# Shaping a nanobody against a YlbF family regulator

The surface this nanobody covers is a mostly helical face of a YlbF family regulator from a Bacillota bacterium. Leucines, isoleucines and valines lie there among glutamines and charged side chains. All structures and binding effects here are predictions, obtained by evaluating computer-built interfaces rather than by measurement.

Target sequence: MIKEKAAELAAAIKESEEYKGLQSARARVKLDPNASDLLDRLQLLQEKIIGLQQQGQAITQEVVEELRTLEGQMQLNLTLRHMVESQQKFEDLMDGVNQILAETLN

Starting nanobody: QWQLVESGGGLVQAGGSLRLSCTASGFISFTSITGWYRQTAGNEREWVAFITYLGKKAYADSVKGRFTISRDNAKNTVYLQMNSLKPEDTAVYYCATITAVEDRLISWGQGTPVTVSS

This is the structural model for those sequences.
């Protein structure tokens, strides 16, 4: 019974405008070479930053400069801005679902 | 100037749960990495978890499977759900954001104490 209701909830989420919009936005990023390149560069840089912090090492001036350059470039990319907006809409939907569960089980 | 405000700390028995929140007063950007550190008396701050603006997560080995980090970008808020708490999780928990959009690279919150009793 509980697993069946969870499957029904998952199906409803997958039919939502928020879920479909996010999946579409992610697909558009994969088809946009500039957006994909920016995300790849960001991912590598963030992995480096996280690694440095885990090891207690200073973040270098080169990393700081690249981070600032990426920030500016990503803010101008409409495909990435749309993806972030779509992700936030989906997260808002999921927060709403979680809030209902929390209030109901109180 | 950007401020990070933590909440949700407190006293809980071993095996219990707490949810920490960290809210930024300023803009969180694409390159931002937000996370949690913790510190016990006489020790250096220990990294706990990070989340990126786009949702990529990383955890310290000591908390994997028990702690979950999440974010709400519209509220500029990051959460740490701490389950199956152990006495060794007792620490002051600090929120931190790594960003390139202001004068300093790392911004720190004031800390929220968590005590896990046996």
């Amino acid at each position: 019974m509980i697993k069946e209701k969870a499957a029904e909830l998952a199906a409803a989420i997958k039919e939502s405008e928020e879920y479909k919009g996010l999946q579409s936005a992610r697909a558009r990023v994969k088809l946009d070479p500039n957006a994909s390149d920016l995300l790849d560069r960001l991912q590598l840089l963030q992995e480096k930053i996280i690694g440095l912090q885990q090891q207690g090492q200073a973040i270098t001036q080169e990393v700081v400069e690249e981070l600032r350059t990426l920030e500016g470039q990503m803010q101008l990319n409409l495909t990435l801005r749309h993806m972030v907006e779509s992700q936030q809409k989906f997260e808002d939907l999921m927060d709403g679902v979680n809030q209902i569960l929390a209030e109901t089980l109180n | 100037q950007w401020q990070l405000v933590e909440s949700g700390g407190g006293l809980v028995q071993a095996g219990g749960s707490l949810r920490l929140s960290c809210t930024a007063s300023g803009f969180i950007s694409f390159t931002s990495i937000t996370g949690w550190y913790r510190q016990t008396a006489g020790n250096e701050r220990e990294w706990v978890a990070f989340i990126t603006y786009l949702g990529k997560k990383a955890y310290a080995d000591s908390v994997k499977g028990r702690f979950t980090i999440s974010r709400d970008n519209a509220k500029n808020t990051v959460y740490l759900q701490m389950n199956s708490l152990k006495p060794e999780d007792t620490a002051v928990y600090y929120c931190a954001t790594i960003t390139a959009v202001e004068d300093r690279l790392i911004s720190w919150g004031q800390g929220t104490p968590v005590t896990v009793s046996s």

Numbering runs sequentially along each chain, without an antibody numbering scheme. Target residues are always marked as such, and all others belong to the binder, whose binding loops are CDR1, CDR2 and CDR3. Each design applies script-chosen edits to the best design so far and is compared with it.

## CDR1 and the flanks of the interface

What does T31N+S32V do? In CDR1, T31 rests against target L42, L67 and E71 and hydrogen-bonds to target Q46 and E71, while S32 only grazes target Q46.

Result: The design ranks lower. The model cannot place it reliably, so its contacts are unknown. Losing threonine's combination of methyl and hydroxyl groups is a plausible cause, but the valine may contribute.

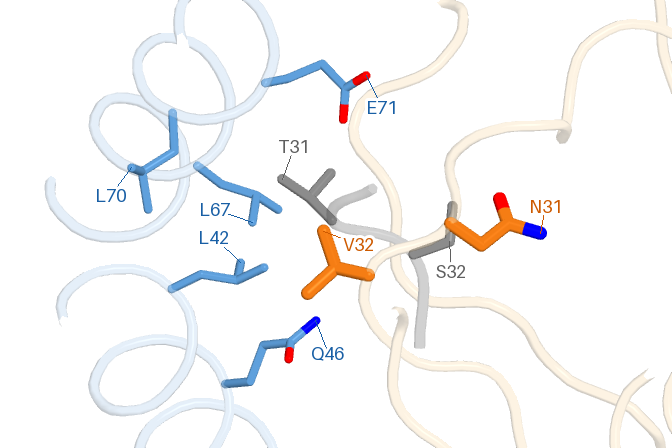
T31N+S32V laid onto the earlier pose near target L42, Q46, L67 and E71, with old side chains gray, new ones orange and target residues blue. These views use one predicted model apiece and draw its polar contacts as dashes; the description keeps to bonds found in a majority of the models.

How does R104D fare, reversing the charge of a CDR3 residue that has no stable contact with the target?

Result: Predicted binding is about the same, and the edit is not kept. D104 also finds no partner. Elsewhere, L54 gains packing with target V84 and the A100 backbone bonds to target R68, without evident benefit.

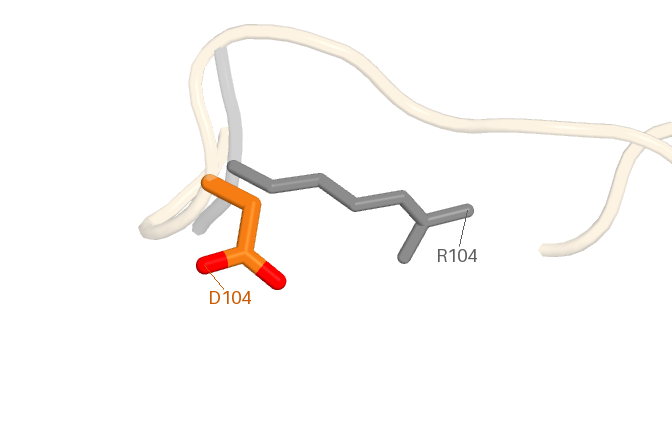
R104D, with no target residue near enough to draw.

What happens with F50L, which replaces a CDR2 ring lying against target I50 and Q53?

Result: The ranking hardly moves, and F50 stays. Leucine retains the contact with target I50 but loses target Q53, suggesting that a smaller hydrophobic side chain can do most of this job.

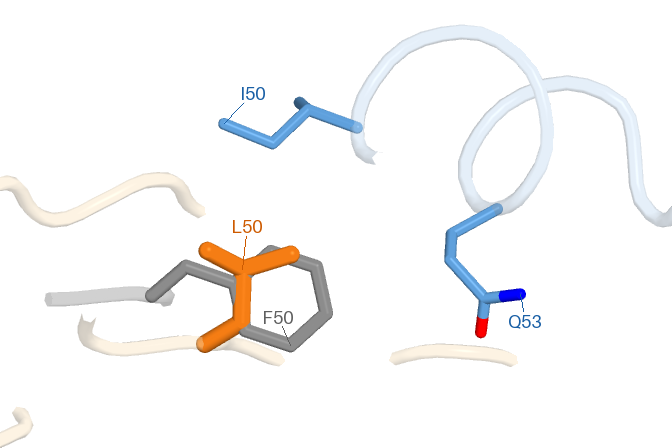
F50L beside target I50 and Q53.

What follows from S29F+L105Q? S29 in CDR1 hydrogen-bonds to target E71, and L105 in CDR3 sits against target I59 and V64.

Result: The modelled interface deteriorates. F29 makes no lasting contact, and Q105 keeps only target V64. Either a bulky ring in CDR1 or a polar amide beside a hydrophobic patch could be responsible.

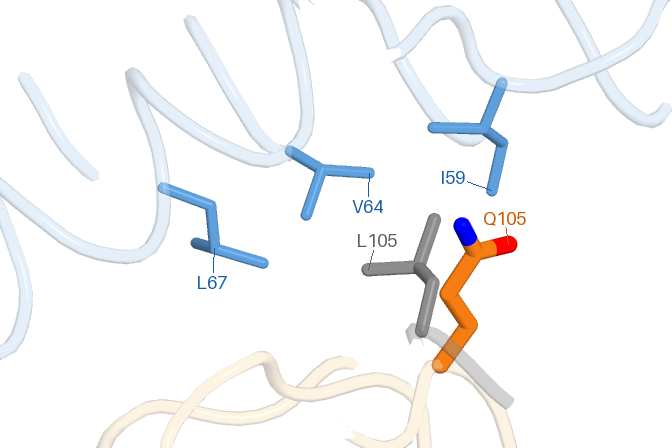
L105Q beside target I59, V64 and L67.

## CDR3 and the aromatic contacts

How does CDR3 respond to V101Y+I106L, where V101 leans on target E71 and I106 just brushes target Q53?

Result: The design ranks about level with the starting nanobody, which remains the best design so far. Neither new residue holds a steady contact, and I98 loses its packing against target I49. The pair appears merely tolerated.

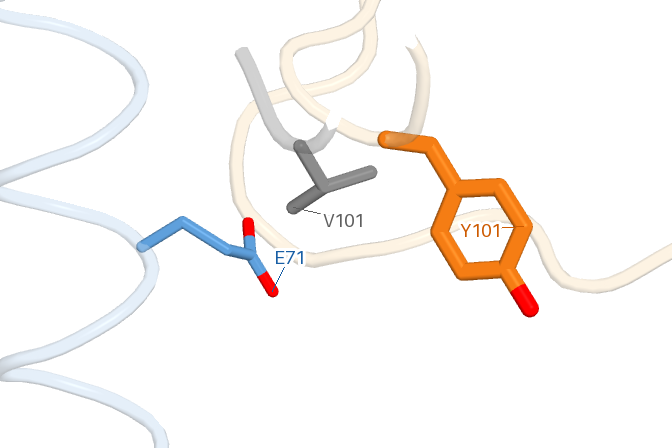
V101Y beside target E71.

What is the effect of F30D+Y53S? F30 in CDR1 nestles among target M74, Q75, L80, R81 and V84, and Y53 in CDR2 also meets target V84.

Result: This design is less likely to bind, by the model, and has no dependable pose. Small polar side chains probably cannot cover the nonpolar surface the rings occupied, though the two losses cannot be weighed separately.

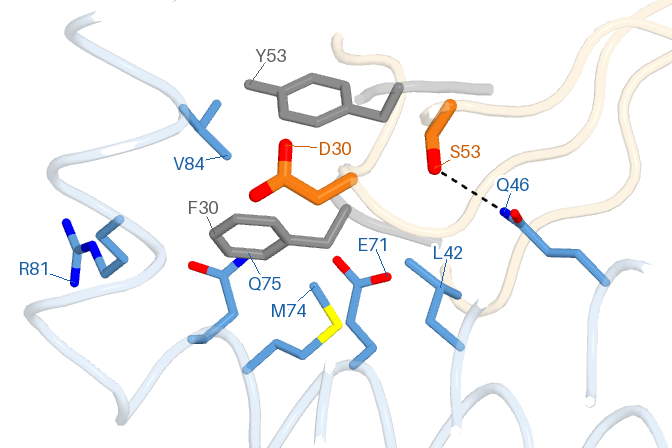
F30D+Y53S with target residues including M74, Q75, R81 and V84.

What about V101Y+D103P in CDR3? V101 contacts target E71, while D103 scarcely reaches target R68.

Result: Predicted binding is stronger, and both edits are carried forward. Y101 and A100 pack against target E71, and the backbones of P103 and A100 hydrogen-bond to target R68. Proline restricts backbone motion and may hold the loop in a useful shape. V101Y brought no gain alongside I106L, which hints at a role for the proline, but neither edit is tested alone.

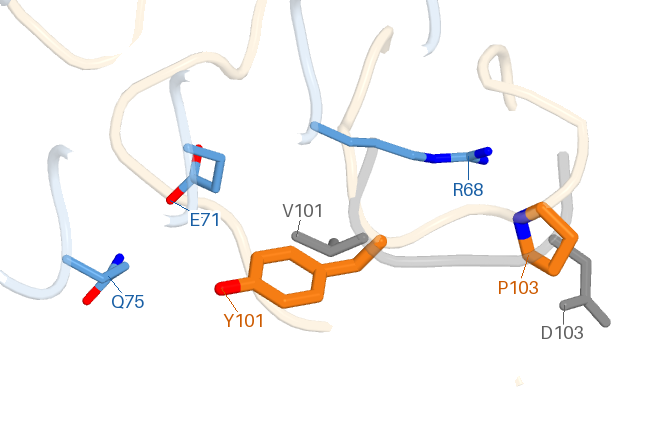
V101Y+D103P beside target R68, E71 and Q75.

Where does T31H+F50Y lead? T31 still packs against target L42 and L67 and bonds to target Q46 and E71, while F50 touches target I50.

Result: The design ranks far lower, and no trustworthy pose emerges. Histidine may be too large for the threonine's site, in keeping with the decline seen when asparagine was there. The added tyrosine hydroxyl could also interfere.

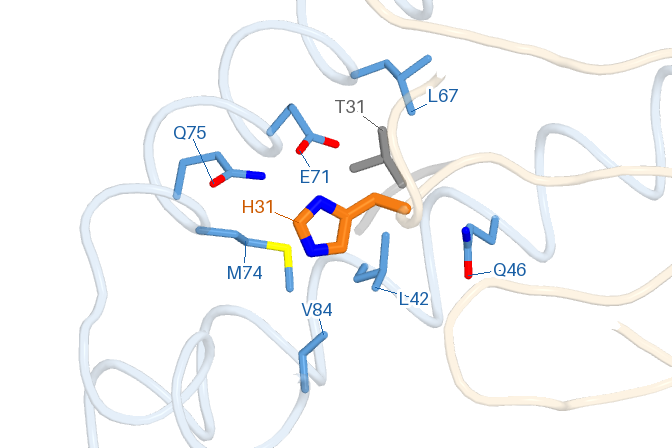
T31H laid onto the earlier pose, with target residues including L42, Q46, L67 and E71.

What does R104D do now that proline precedes it? R104 still has no regular partner on the target.

Result: This time the design is predicted to bind more weakly. D104 remains unengaged and framework W47 gains contact with target I50, so the contacts do not explain the drop. An edit that is neutral in one background need not be neutral in another.

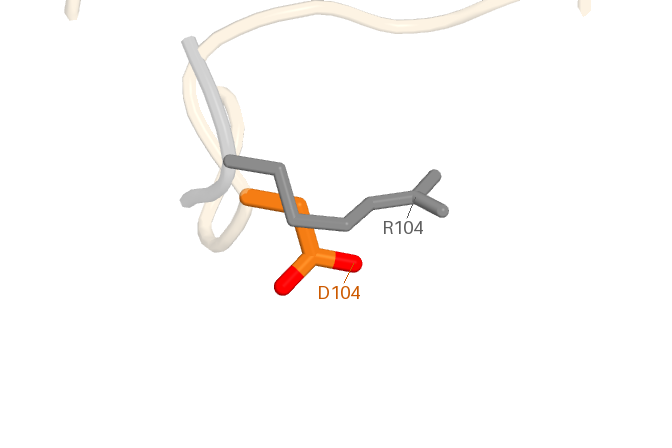
R104D, with no target residue within drawing range.

## The ends of CDR1

How does S29G fare, removing the side chain that hydrogen-bonds to target E71?

Result: The modelled interface improves, making this the best design so far. G29 only skims target E71 and Q75, but new backbone hydrogen bonds join F30 to target E71 and S32 to target Q46. Glycine's conformational freedom probably lets its neighbours settle against the helices.

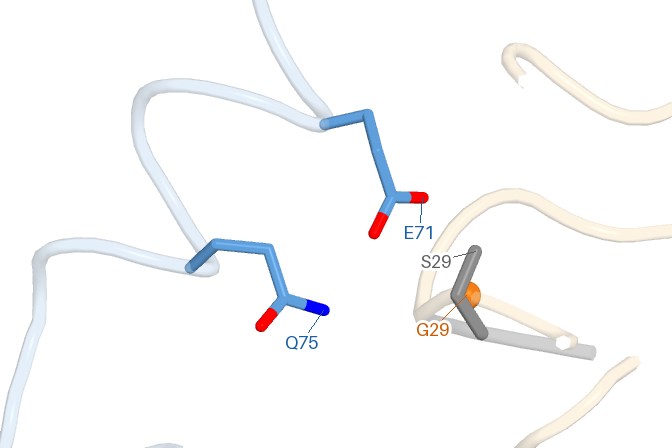
S29G beside target E71 and Q75.

What comes of I33S, at a residue wedged against target Q46, I49 and I50?

Result: Predicted binding is much weaker. S33 holds no steady contact. In CDR3, E102 and P103 lose their backbone bonds to target R68, and L105 loses target L67. Isoleucine's hydrophobic bulk seems to support the seating of the nanobody well beyond its own site.

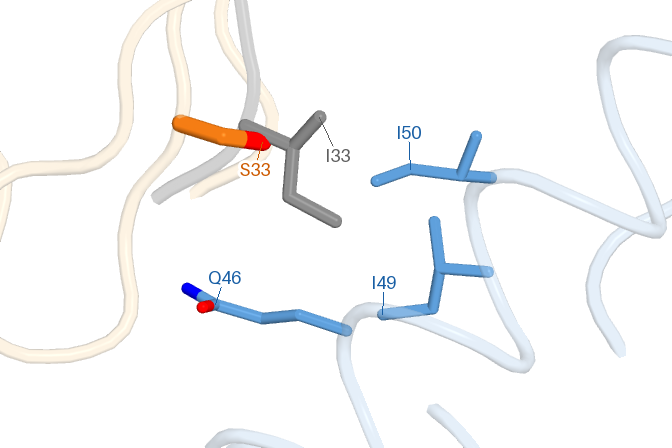
I33S beside target Q46, I49 and I50.

## CDR3 and the edge of CDR2

What changes with Y53F+L105F? Y53 lies on target V84, and L105 on target I59, V64 and L67.

Result: The design ranks lower. Both phenylalanines keep their predecessors' partners, so the contacts offer no explanation. The missing hydroxyl at 53 or the extra bulk at 105 might matter.

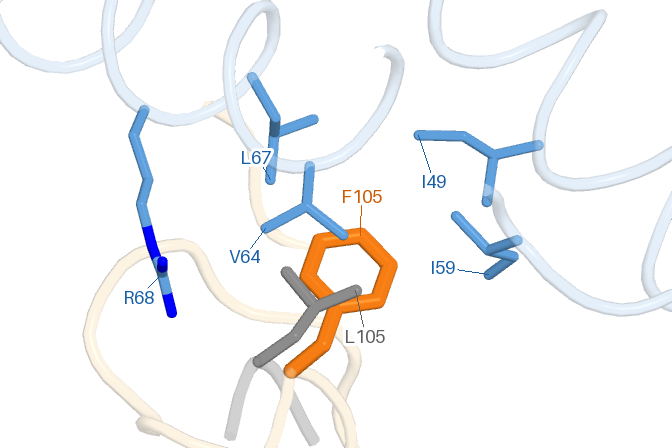
L105F with target residues including I59, V64 and L67.

How does the interface take A100R+Y101K? A100 fits against target R68 and E71, and Y101 both packs against and hydrogen-bonds to target E71.

Result: By the model, binding becomes far less likely, and the pose is uncertain. Although positive charges might seem suited to target E71, target R68 is also close. Repulsion or crowding in alanine's small space may be to blame, as may the loss of the tyrosine.

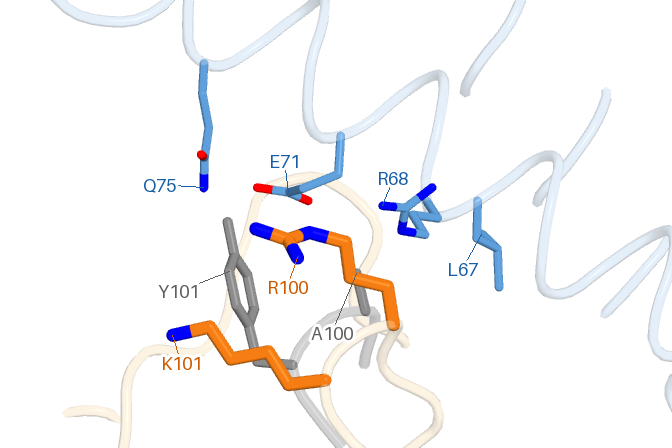
A100R+Y101K beside target L67, R68, E71 and Q75.

What does E102P do to a position whose backbone hydrogen-bonds to target R68?

Result: The modelled interface deteriorates. P102 only brushes target R68. A100 gains target L67, but L105 loses it, and the backbone bonds from P103 to target R68 and from S32 to target Q46 disappear. Consecutive prolines may constrain the loop in a less suitable shape.

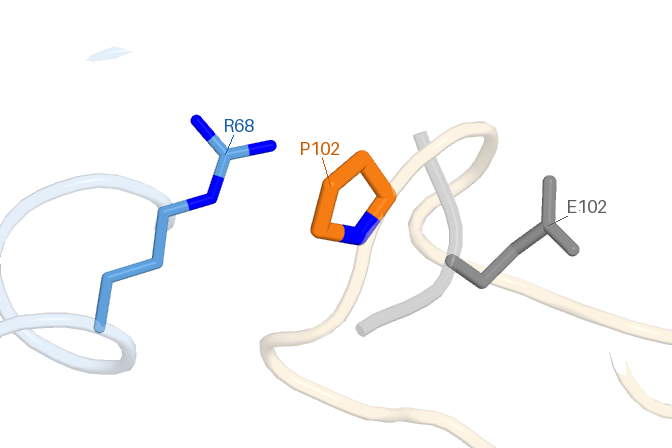
E102P near target R68, with the old binder laid onto the new pose.

What happens with Y101S+L105F, given that Y101 engages target E71 and L105 covers target I59, V64 and L67?

Result: The nanobody is predicted to bind more weakly. S101 has no stable partner, and F105 loses target L67 as A100 gains it. Backbone bonds vanish between S32 and target Q46, and from E102 and P103 to target R68. Both designs containing L105F rank lower, which casts suspicion on the ring without isolating it.

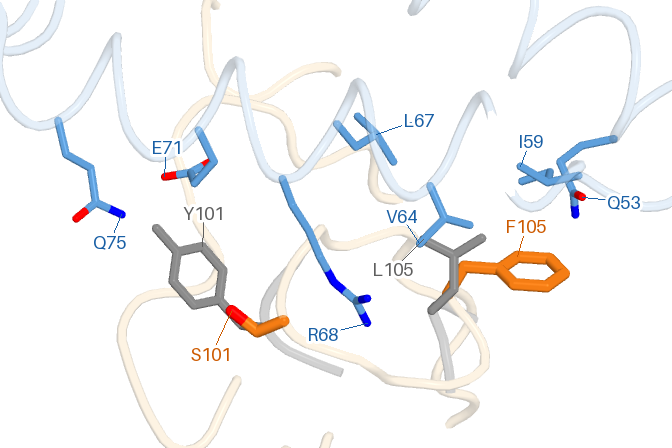
Y101S+L105F with target residues including I59, V64, L67, R68 and E71.

What about L105G, which removes the side chain lying on target I59, V64 and L67?

Result: The design ranks higher, and the edit is carried forward. G105 makes only glancing contact with target I59 and V64, T31 loses target L67, and E102 loses its backbone bond to target R68. These losses do not account for the gain. Glycine may relieve strain or crowding in CDR3, which would fit the lower ranks of designs with glutamine or phenylalanine here.

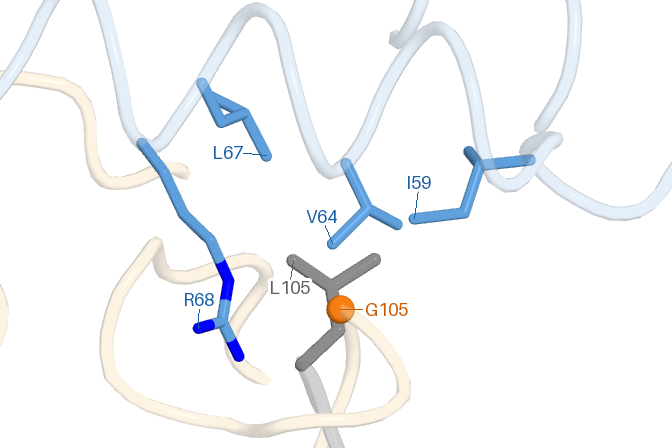
L105G beside target I59, V64, L67 and R68.

## Around target E71 and Q46

How does G29K fare, placing a long, positive side chain where glycine lightly touches target E71?

Result: Predicted binding is far weaker. K29 packs against target E71, but no salt bridge appears. T31 regains target L67 and the A100 backbone bonds to target R68, while S32 loses its bond to target Q46 and A100 its packing on target E71. Together with the serine and phenylalanine designs, this suggests that position 29 benefits more from backbone freedom than from side-chain contact.

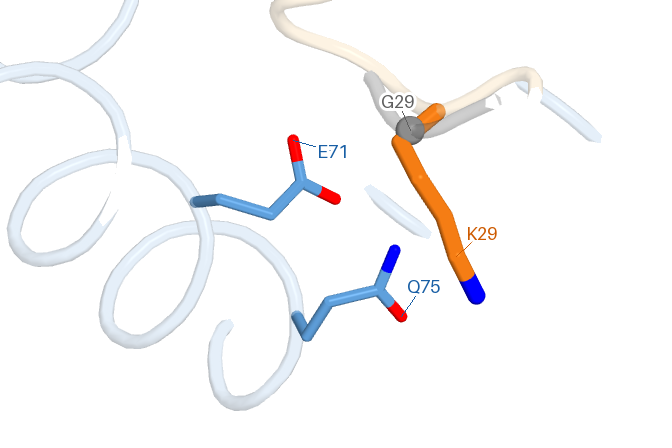
G29K beside target E71 and Q75.

What follows from T52E+A100K? T52 in CDR2 rests on target Q46, and A100 on target L67, R68 and E71.

Result: The design ranks much lower, and the model cannot settle on a pose. As with A100R, a long positive residue beside target R68 is a plausible cause. Neither substitution at 100 is tested alone, however, and glutamate at 52 may also fit poorly.

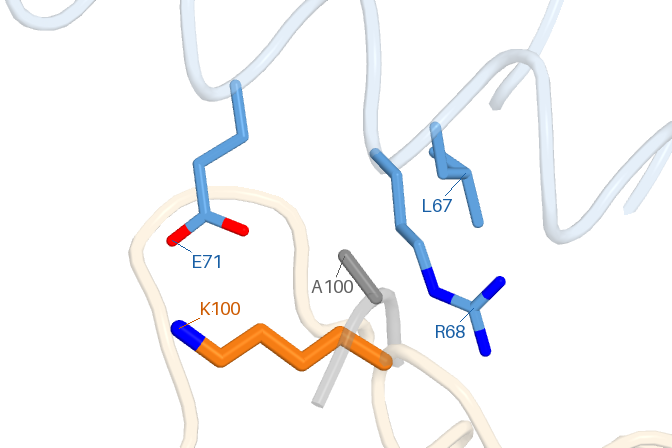
A100K beside target L67, R68 and E71.

## The whole interface

The best design overall carries S29G+V101Y+D103P+L105G. It ranks far higher than the starting nanobody, and its interface is predicted with confidence.

Final nanobody: QWQLVESGGGLVQAGGSLRLSCTASGFIGFTSITGWYRQTAGNEREWVAFITYLGKKAYADSVKGRFTISRDNAKNTVYLQMNSLKPEDTAVYYCATITAYEPRGISWGQGTPVTVSS

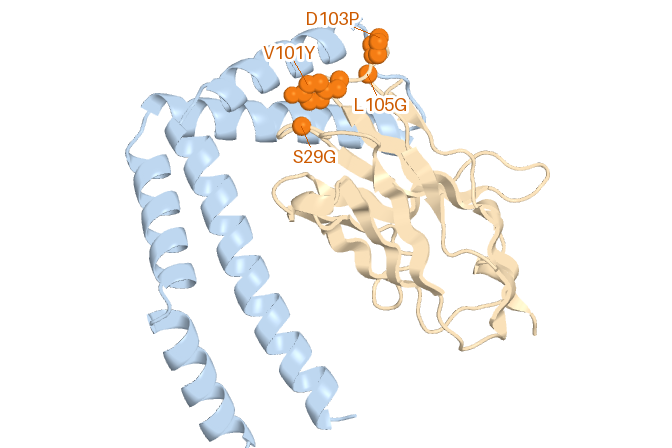
The final complex, with the target pale blue, the binder pale orange and side chains that differ from the start as orange spheres.

What does this target want from a binder? The predictions favor a closely seated CDR1, with an aromatic F30 against target M74, Q75 and V84, a compact T31 bonding to target Q46 and E71, and a hydrophobic I33 on target I49 and I50. Of these, only I33 is tested alone. Glycine is favored at 29, apparently because it helps the neighbouring backbone form hydrogen bonds.

In CDR2, either phenylalanine or leucine at 50 can cover target I50, while T52 meets target Q46, Y53 meets target V84 and the L54 backbone bonds to target Q87. The framework adds untested contacts: Y37 with target Q53, W47 with target Q54, and a salt bridge from R71 to target E91.

In CDR3, the predictions favor a small A100 against target L67, R68 and E71, tyrosine at 101 together with proline at 103, and glycine at 105. They disfavor a large side chain at 29, a small polar one at 33, and, with P103 present, proline at 102 or aspartate at 104. Paired edits also argue, less firmly, against enlarging T31, removing the rings at 30 and 53, or placing long positive residues at 100.